# Side-chain preferences of an antibody Fv against a halobacterial growth inhibitor

A loop tryptophan, flanked by threonine and tyrosine, is the landmark of an arginine-rich site on the target, a growth inhibitor from Halobacteria. All structures described here are predicted, and each verdict on binding is computed from the modelled interface rather than measured.

The target sequence is: MRDERCDVVIAVDPFRGDSSGRPFLIVGSEETPFHGEQYIALSLTTRTWYDERLPLNEGDWDDGGAPRSSSIMPWSVNSIDADLIERYQGRLGTDVVDEATTRLVEYVGPD

The starting Fv is: VH: QVQLVQSGAEVKKPGASVKVSCKAFGYTSLDEYSHWVRQAPGQGLEWVGWIMMQYGTTNYAQKFQGRVTMTRDTSISTAYMELSRLRSDDTAVYYCARTSGYDVDGVIWGQGTMVTVSS VL: DIQMTQSPSSVSASVGDRVTIACRASESIEKGVNWYQQRPGKAPQLLIYAADFLESGVPSRFSGSGSGTDFTLTINSLQPEDFATYYCQQDYSPRPTFGGGTKLEIK

The two are predicted to dock like this:
Amino acid sequence: MRDERCDVVIAVDPFRGDSSGRPFLIVGSEETPFHGEQYIALSLTTRTWYDERLPLNEGDWDDGGAPRSSSIMPWSVNSIDADLIERYQGRLGTDVVDEATTRLVEYVGPD
Amino acid sequence: QVQLVQSGAEVKKPGASVKVSCKAFGYTSLDEYSHWVRQAPGQGLEWVGWIMMQYGTTNYAQKFQGRVTMTRDTSISTAYMELSRLRSDDTAVYYCARTSGYDVDGVIWGQGTMVTVSS
Amino acid sequence: DIQMTQSPSSVSASVGDRVTIACRASESIEKGVNWYQQRPGKAPQLLIYAADFLESGVPSRFSGSGSGTDFTLTINSLQPEDFATYYCQQDYSPRPTFGGGTKLEIK
């Protein structure tokens, strides 16, 4: 299965030593160096107390979904190796992914 | 096979303080919440608070505000809970538990630390 | 803080029985409830997360249901090892809270 921008995948957290996977939203385009081997991704969370989170509703999913209400964390950027992806969870609509990416750009600059 | 190991049992007098430690073995990740939960003899579970290992931010149950301080030392993967101005009704087993920053699934519990407060 | 009201406080049942334990939140918590089993002298163990997802290694006779404010844990065909105290716990808010517990005694 090919992974691409707007896909939400379950991957092993690169900083954890156990087998827990977590959802990541791929935001990197095909222009990303080594696309298909590595992906630029944002973490998802079920936690409700991050004011900066971008909440998702059921209508934001073009395919699949999450077991609990989830949010995108636009500040939580990761480089995810394709080898760490365990499965596909779903796909978000481009509008919400573009909003998340816009927030990320605002955090990193340039000014 | 991640394990949380807590410091040993403590006996304290009213008015004293106690500091309990919780060390994780098999971890290198900082993206976790370290919770403290207590249980008085014969009673239910009571959440005390958490510390987020990466950022050091904390959140405490209302009844413990002003008496509890949670800290961590990321270099040794250890979380601490200090409870001050101890009273006899603070007598309990104190558990640490670790959850990820995303979901509670896969929660890991320490063995518990008995704290006895008596005159 | 969100209060979790758990009922009954205790129940006696026989091996093979079906038991249902209820938990009510003081406000909507969506599916932000977990169920724990605690055996005497042991730390709690997670059974159910996100209201109805079974933790790895937990027997399929355990199930959870509910959303919003009303949640249940069901144990089908009780086994002798199910003698324990059961807790619901919300993790929807930044300050998790536990229900009062239900002690399950097997006749």

Numbering is sequential along each chain. Binder residues carry the label VH or VL, and unlabelled residues belong to the target. At the start, the landmark Trp49 lies against VH Tyr33, VH Trp50 and VL Pro94. Acidic side chains meet the arginines: VH Glu32 pairs with Arg16, VH Asp31 with Arg22, and VL Asp91 with Arg47 and Arg68. Each mutant is made from, and compared with, the best design so far, called the parent.

## 1. VH V104S

Serine replaces VH Val104, a CDR-H3 residue that only grazes Arg47. Predicted affinity rises, and the mutant becomes the parent. The serine keeps no lasting contact with the target, so contacts do not explain the gain. A small polar group may simply suit a position where valine finds little to pack against.

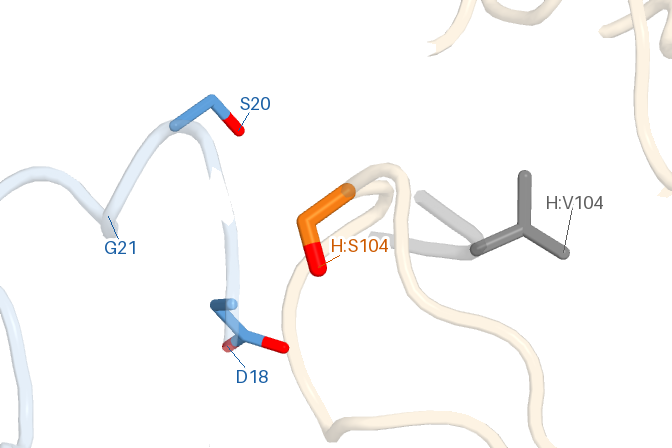
VH V104S near Asp18, Ser20 and Gly21, with the old binder laid onto the new pose, the old side chain gray, the new one orange and target residues blue. The close-ups each come from a single predicted structure, whose polar contacts are dashed; only those that persist from model to model count as bonds in the text.

## 2. VH M52T

VH Met52 in CDR-H2, in light contact with Tyr50, becomes threonine. Predicted affinity falls steeply, and the edit is dropped. The mutant cannot be placed reliably on the target. So faint a contact hardly accounts for the loss, and methionine may instead support the neighbouring binder loops in a way that short, branched threonine cannot.

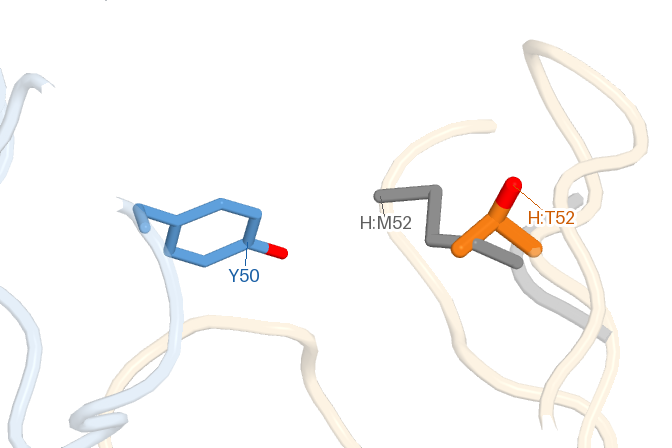
VH M52T beside Tyr50, with the mutant laid onto the parent's pose.

## 3. VH Y102W

This edit enlarges the ring of VH Tyr102, a CDR-H3 residue nestled among Arg22, Pro23, Leu44, Thr45 and Thr46. The result is a large fall in predicted affinity, so tyrosine stays. No dependable binding mode emerges, which suggests that the space around the tyrosine cannot take the broader indole.

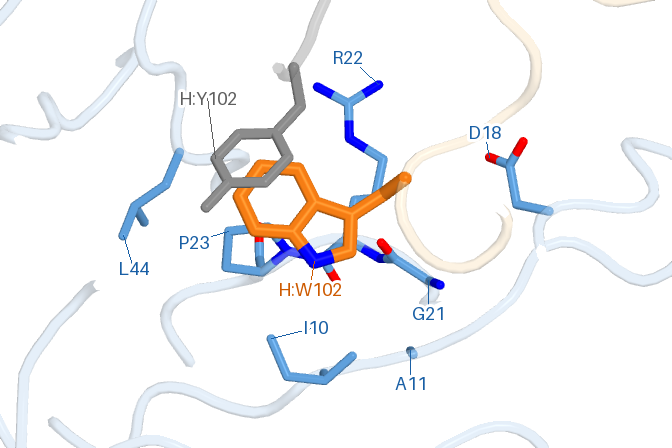
VH Y102W, laid onto the parent's pose, among residues including Arg22, Pro23 and Leu44.

## 4. VH G101W

Tryptophan takes the place of VH Gly101 in CDR-H3, whose backbone hydrogen-bonds to Thr45. Predicted affinity falls sharply, leaving the parent in place. The modelled complex is too uncertain to read, but the largest side chain probably overfills the space where this loop approaches the target.

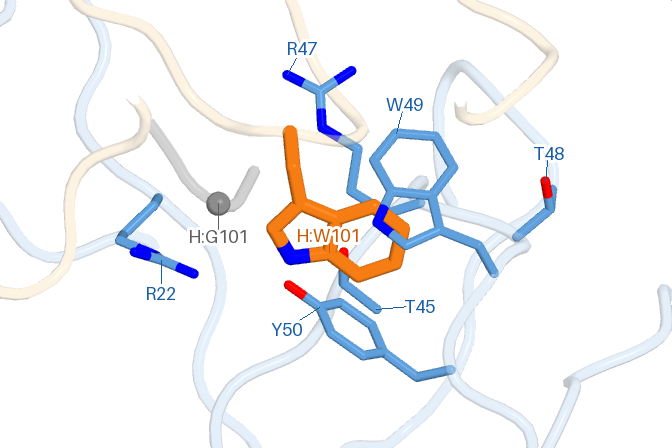
VH G101W, laid onto the parent's pose, near Arg22, Thr45 and Arg47 through Tyr50.

## 5. VL G32H

In CDR-L1, VL Gly32 brushes Arg68 and is changed to histidine. A large rise in predicted affinity makes this mutant the parent.

The histidine lightly touches Thr46 and Thr48, and the Fv shifts on the target. VH Val2 now rests against Phe15 and Arg16, and VH Thr99 hydrogen-bonds to Arg47. In exchange, VH Trp50 leaves Trp49, VL Glu30 loses its hydrogen bond to Ser69, and VL Asp91 loses its salt bridge to Arg68. The benefit plausibly comes more from this reseating than from the histidine's own contacts.

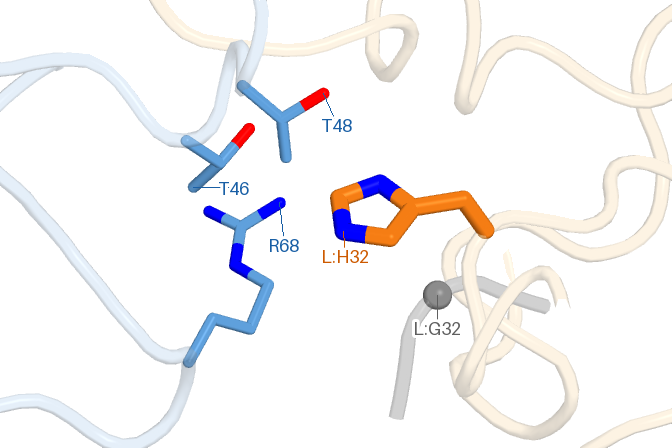
VL G32H with Thr46, Thr48 and Arg68.

## 6. VL Y49W

The framework residue VL Tyr49, which lies against Arg68, is exchanged for tryptophan. Predicted affinity falls far below that of the parent, which is kept. The new ring scarcely meets Arg68, and VH Val2 parts from Phe15. Although aromatic rings often pack well with arginine, the indole seems unable to adopt the tyrosine's position.

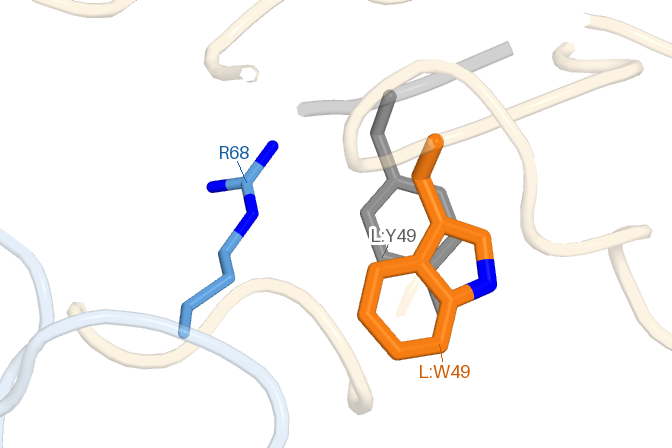
VL Y49W beside Arg68.

## 7. VL P94I

Isoleucine is substituted for VL Pro94, the CDR-L3 residue that sits against Trp49. The edit brings a steep fall in predicted affinity and is not retained. With no trustworthy pose, the cause is uncertain, but a bulky branched side chain may crowd the target's tryptophan.

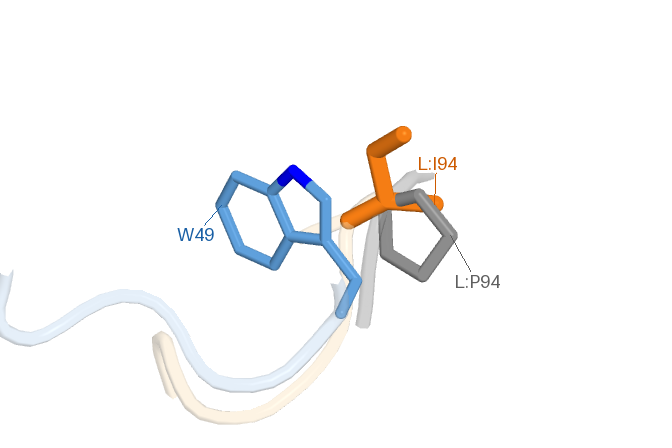
VL P94I beside Trp49.

## 8. VH G106M

VH Gly106 in CDR-H3, just within reach of Arg16, becomes methionine. Predicted affinity falls heavily, and glycine remains. Methionine finds no stable partner on the target. VH Tyr33 trades its packing with Trp49 for Arg47, VH Val2 leaves Arg16, and a hydrogen bond from VH Tyr55 to Trp75 disappears. The added side chain appears to disturb the interface indirectly, perhaps by reshaping CDR-H3.

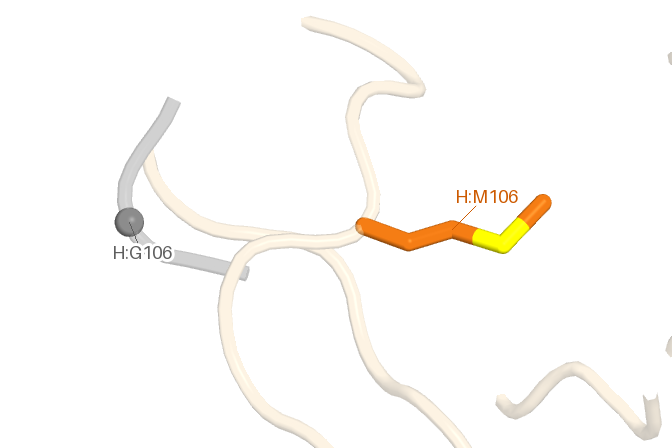
VH G106M, with the old binder laid onto the new pose and no target residue near enough to draw.

## 9. VH Y102E

Glutamate replaces VH Tyr102. In the current parent, this tyrosine contacts Arg22, Pro23, Leu44, Thr45, Thr46 and Arg68, hydrogen-bonds to Ser70, and ties its backbone to Thr46. There is a large fall in predicted affinity, and the parent stands. The mutant has no convincing pose. An acid might seem suited to the nearby arginines, but charge apparently cannot make up for the ring's packing.

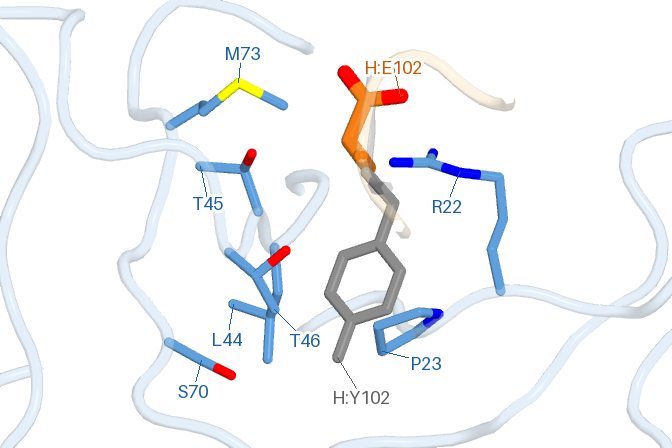
VH Y102E among Arg22, Pro23, Leu44, Thr45, Thr46, Ser70 and Met73.

## 10. VH Y102L

The same tyrosine, with its broad packing and its bond to Ser70, is changed to leucine. Predicted affinity again falls sharply, and the edit is discarded. No reliable complex is obtained. Taken with tryptophan and glutamate, this suggests that the site needs tyrosine's particular size and flat shape, and possibly its hydroxyl, beyond mere hydrophobicity.

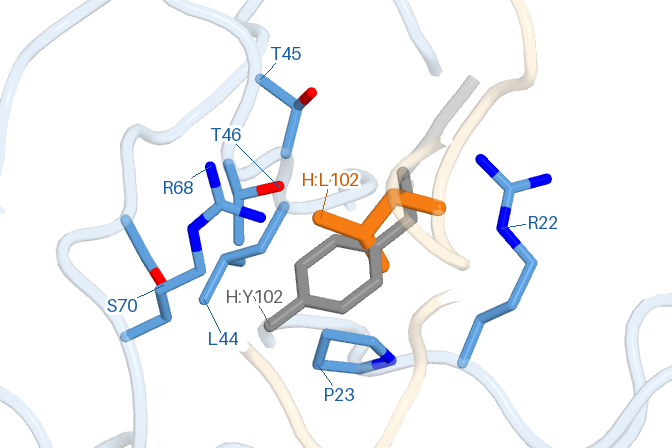
VH Y102L among Arg22, Pro23, Leu44, Thr45, Thr46, Arg68 and Ser70.

## 11. VH G106N

Asparagine, a compact polar residue, is introduced at VH Gly106, on the fringe of Arg16. The parent is retained, as predicted affinity falls by a wide margin. The mutant's placement is unresolved. Since polar asparagine and nonpolar methionine both do badly, the difficulty probably lies in space or backbone geometry.

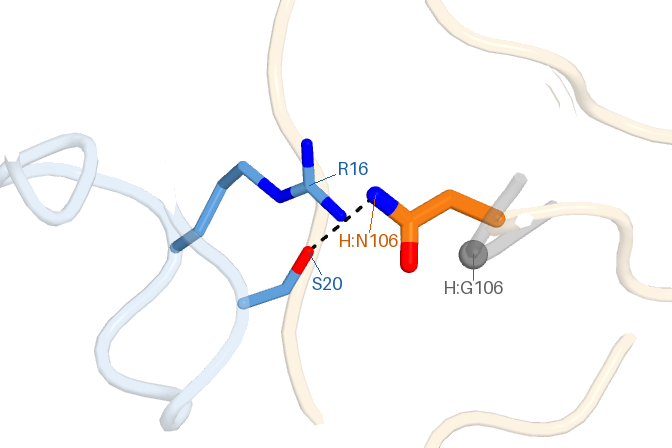
VH G106N near Arg16 and Ser20.

## 12. VH G106Y

Here VH Gly106, with its marginal Arg16 contact, gives way to tyrosine. Predicted affinity falls steeply, so the parent is unchanged. A ring could in principle stack on the arginine, but no credible pose supports this. All three replacements point to a need for glycine's small size or its unusual backbone freedom.

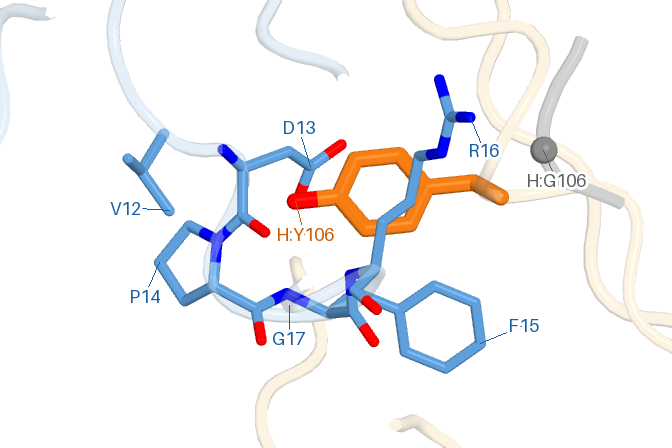
VH G106Y, laid onto the parent's pose, beside Val12 through Gly17.

## 13. VH G101V

Valine replaces VH Gly101, whose backbone still hydrogen-bonds to Thr45. Predicted affinity rises greatly, and the edit is carried forward.

The pose shifts, and the valine backbone bonds to Tyr50. VH Tyr102 gains packing with Ser43 and a backbone hydrogen bond to Thr45. VH Tyr27 moves from Phe15 to Arg16, while VH Val2 leaves both. Valine restricts the backbone more than glycine does, so it may steady a favourable loop shape without tryptophan's bulk. The comparison is imperfect, because tryptophan is tested in a parent lacking VL His32.

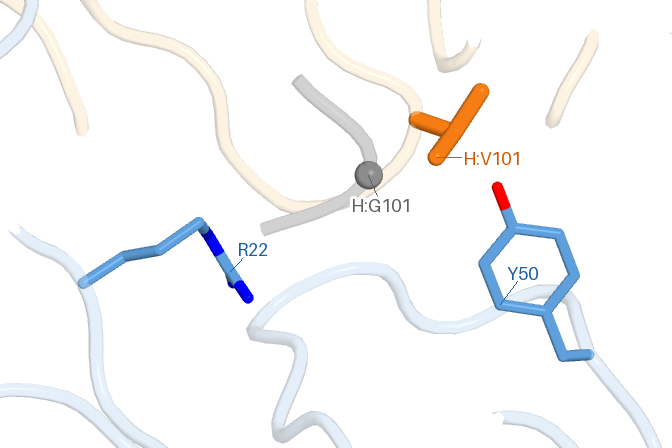
VH G101V with Arg22 and Tyr50.

## 14. VH Y27F

This edit removes the hydroxyl from VH Tyr27 in CDR-H1, which both leans on Arg16 and hydrogen-bonds to it. Predicted affinity is essentially unchanged, and the parent is kept. Phenylalanine makes only glancing contact with Phe15 and Arg16. The lost hydrogen bond therefore seems to be worth little, perhaps because water can replace it.

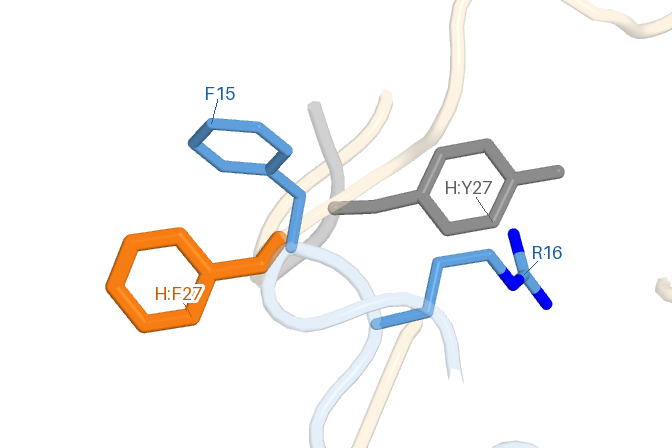
VH Y27F near Phe15 and Arg16.

## 15. VH S100T

VH Ser100 in CDR-H3, bonded through its backbone to Arg47, gains a methyl group as threonine. Predicted affinity falls, and serine stays.

Threonine preserves that bond and packs against Arg22. Elsewhere, VH Tyr27 meets Phe15, VH Asp31 forms a salt bridge with Arg22, and VH Thr99 bonds to Arg47. However, VH Val101 loses its bond to Tyr50, and VH Tyr102 loses its Ser43 packing and its backbone bond to Thr45. These contacts, acquired with VH G101V, may matter more than those gained.

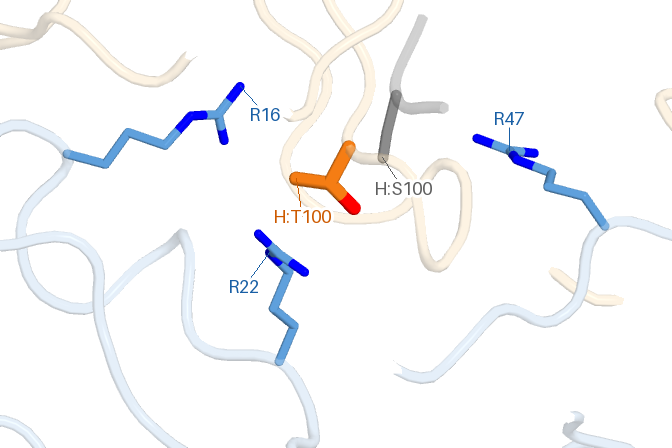
VH S100T with Arg16, Arg22 and Arg47.

## 16. VL P94S

Serine stands in for VL Pro94, which abuts Trp49. Predicted affinity holds about level, and the parent remains. Serine also lies against Trp49. Set beside the isoleucine mutant, this implies that compactness matters more here than the proline ring itself.

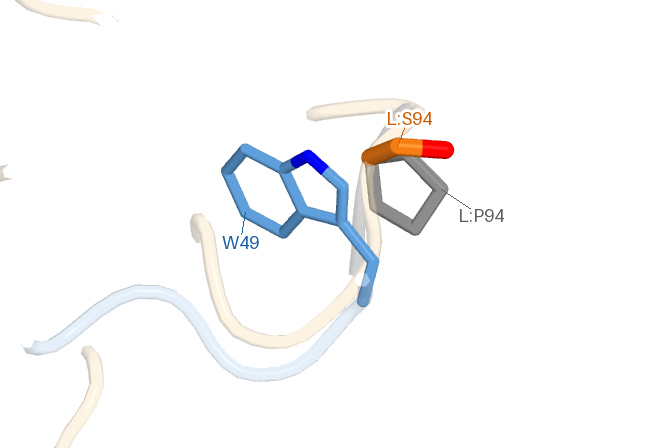
VL P94S beside Trp49.

## The best design and what the target asks of a binder

The best design is mutant 13, which combines VH V104S, VL G32H and VH G101V. Its predicted affinity is far above that of the starting Fv, and its interface is modelled with confidence.

Its sequence is: VH: QVQLVQSGAEVKKPGASVKVSCKAFGYTSLDEYSHWVRQAPGQGLEWVGWIMMQYGTTNYAQKFQGRVTMTRDTSISTAYMELSRLRSDDTAVYYCARTSVYDSDGVIWGQGTMVTVSS VL: DIQMTQSPSSVSASVGDRVTIACRASESIEKHVNWYQQRPGKAPQLLIYAADFLESGVPSRFSGSGSGTDFTLTINSLQPEDFATYYCQQDYSPRPTFGGGTKLEIK

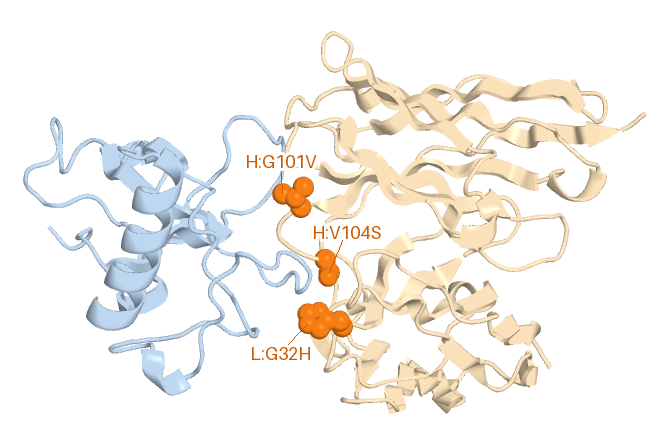
The whole final complex, with the target pale blue, the binder pale orange and side chains that differ from the start as orange spheres.

In the models, VH Ser100 through VH Asp103 carry the centre of the interface, with backbone hydrogen bonds to Thr45, Thr46, Arg47 and Tyr50. Around them, VH Tyr33 and VL Pro94 hold Trp49, VL Tyr49 and VL Phe53 cover Arg68, and VH Thr28 and VH Ser29 bond to the Phe15 backbone. VH Glu32, VH Asp103 and VL Asp91 pair with Arg16, Arg22 and Arg47 respectively, although no mutant tests these acids.

In CDR-H3, the predictions favour serine at VH 100, valine at VH 101, tyrosine at VH 102, serine at VH 104 and glycine at VH 106. Elsewhere they favour methionine at VH 52, histidine at VL 32 against Thr48, tyrosine at VL 49 and a compact residue at VL 94, while VH 27 accepts tyrosine or phenylalanine. They argue against replacing VH Tyr102, adding a side chain at VH 106, crowding Trp49, or putting tryptophan at VH 101 or VL 49.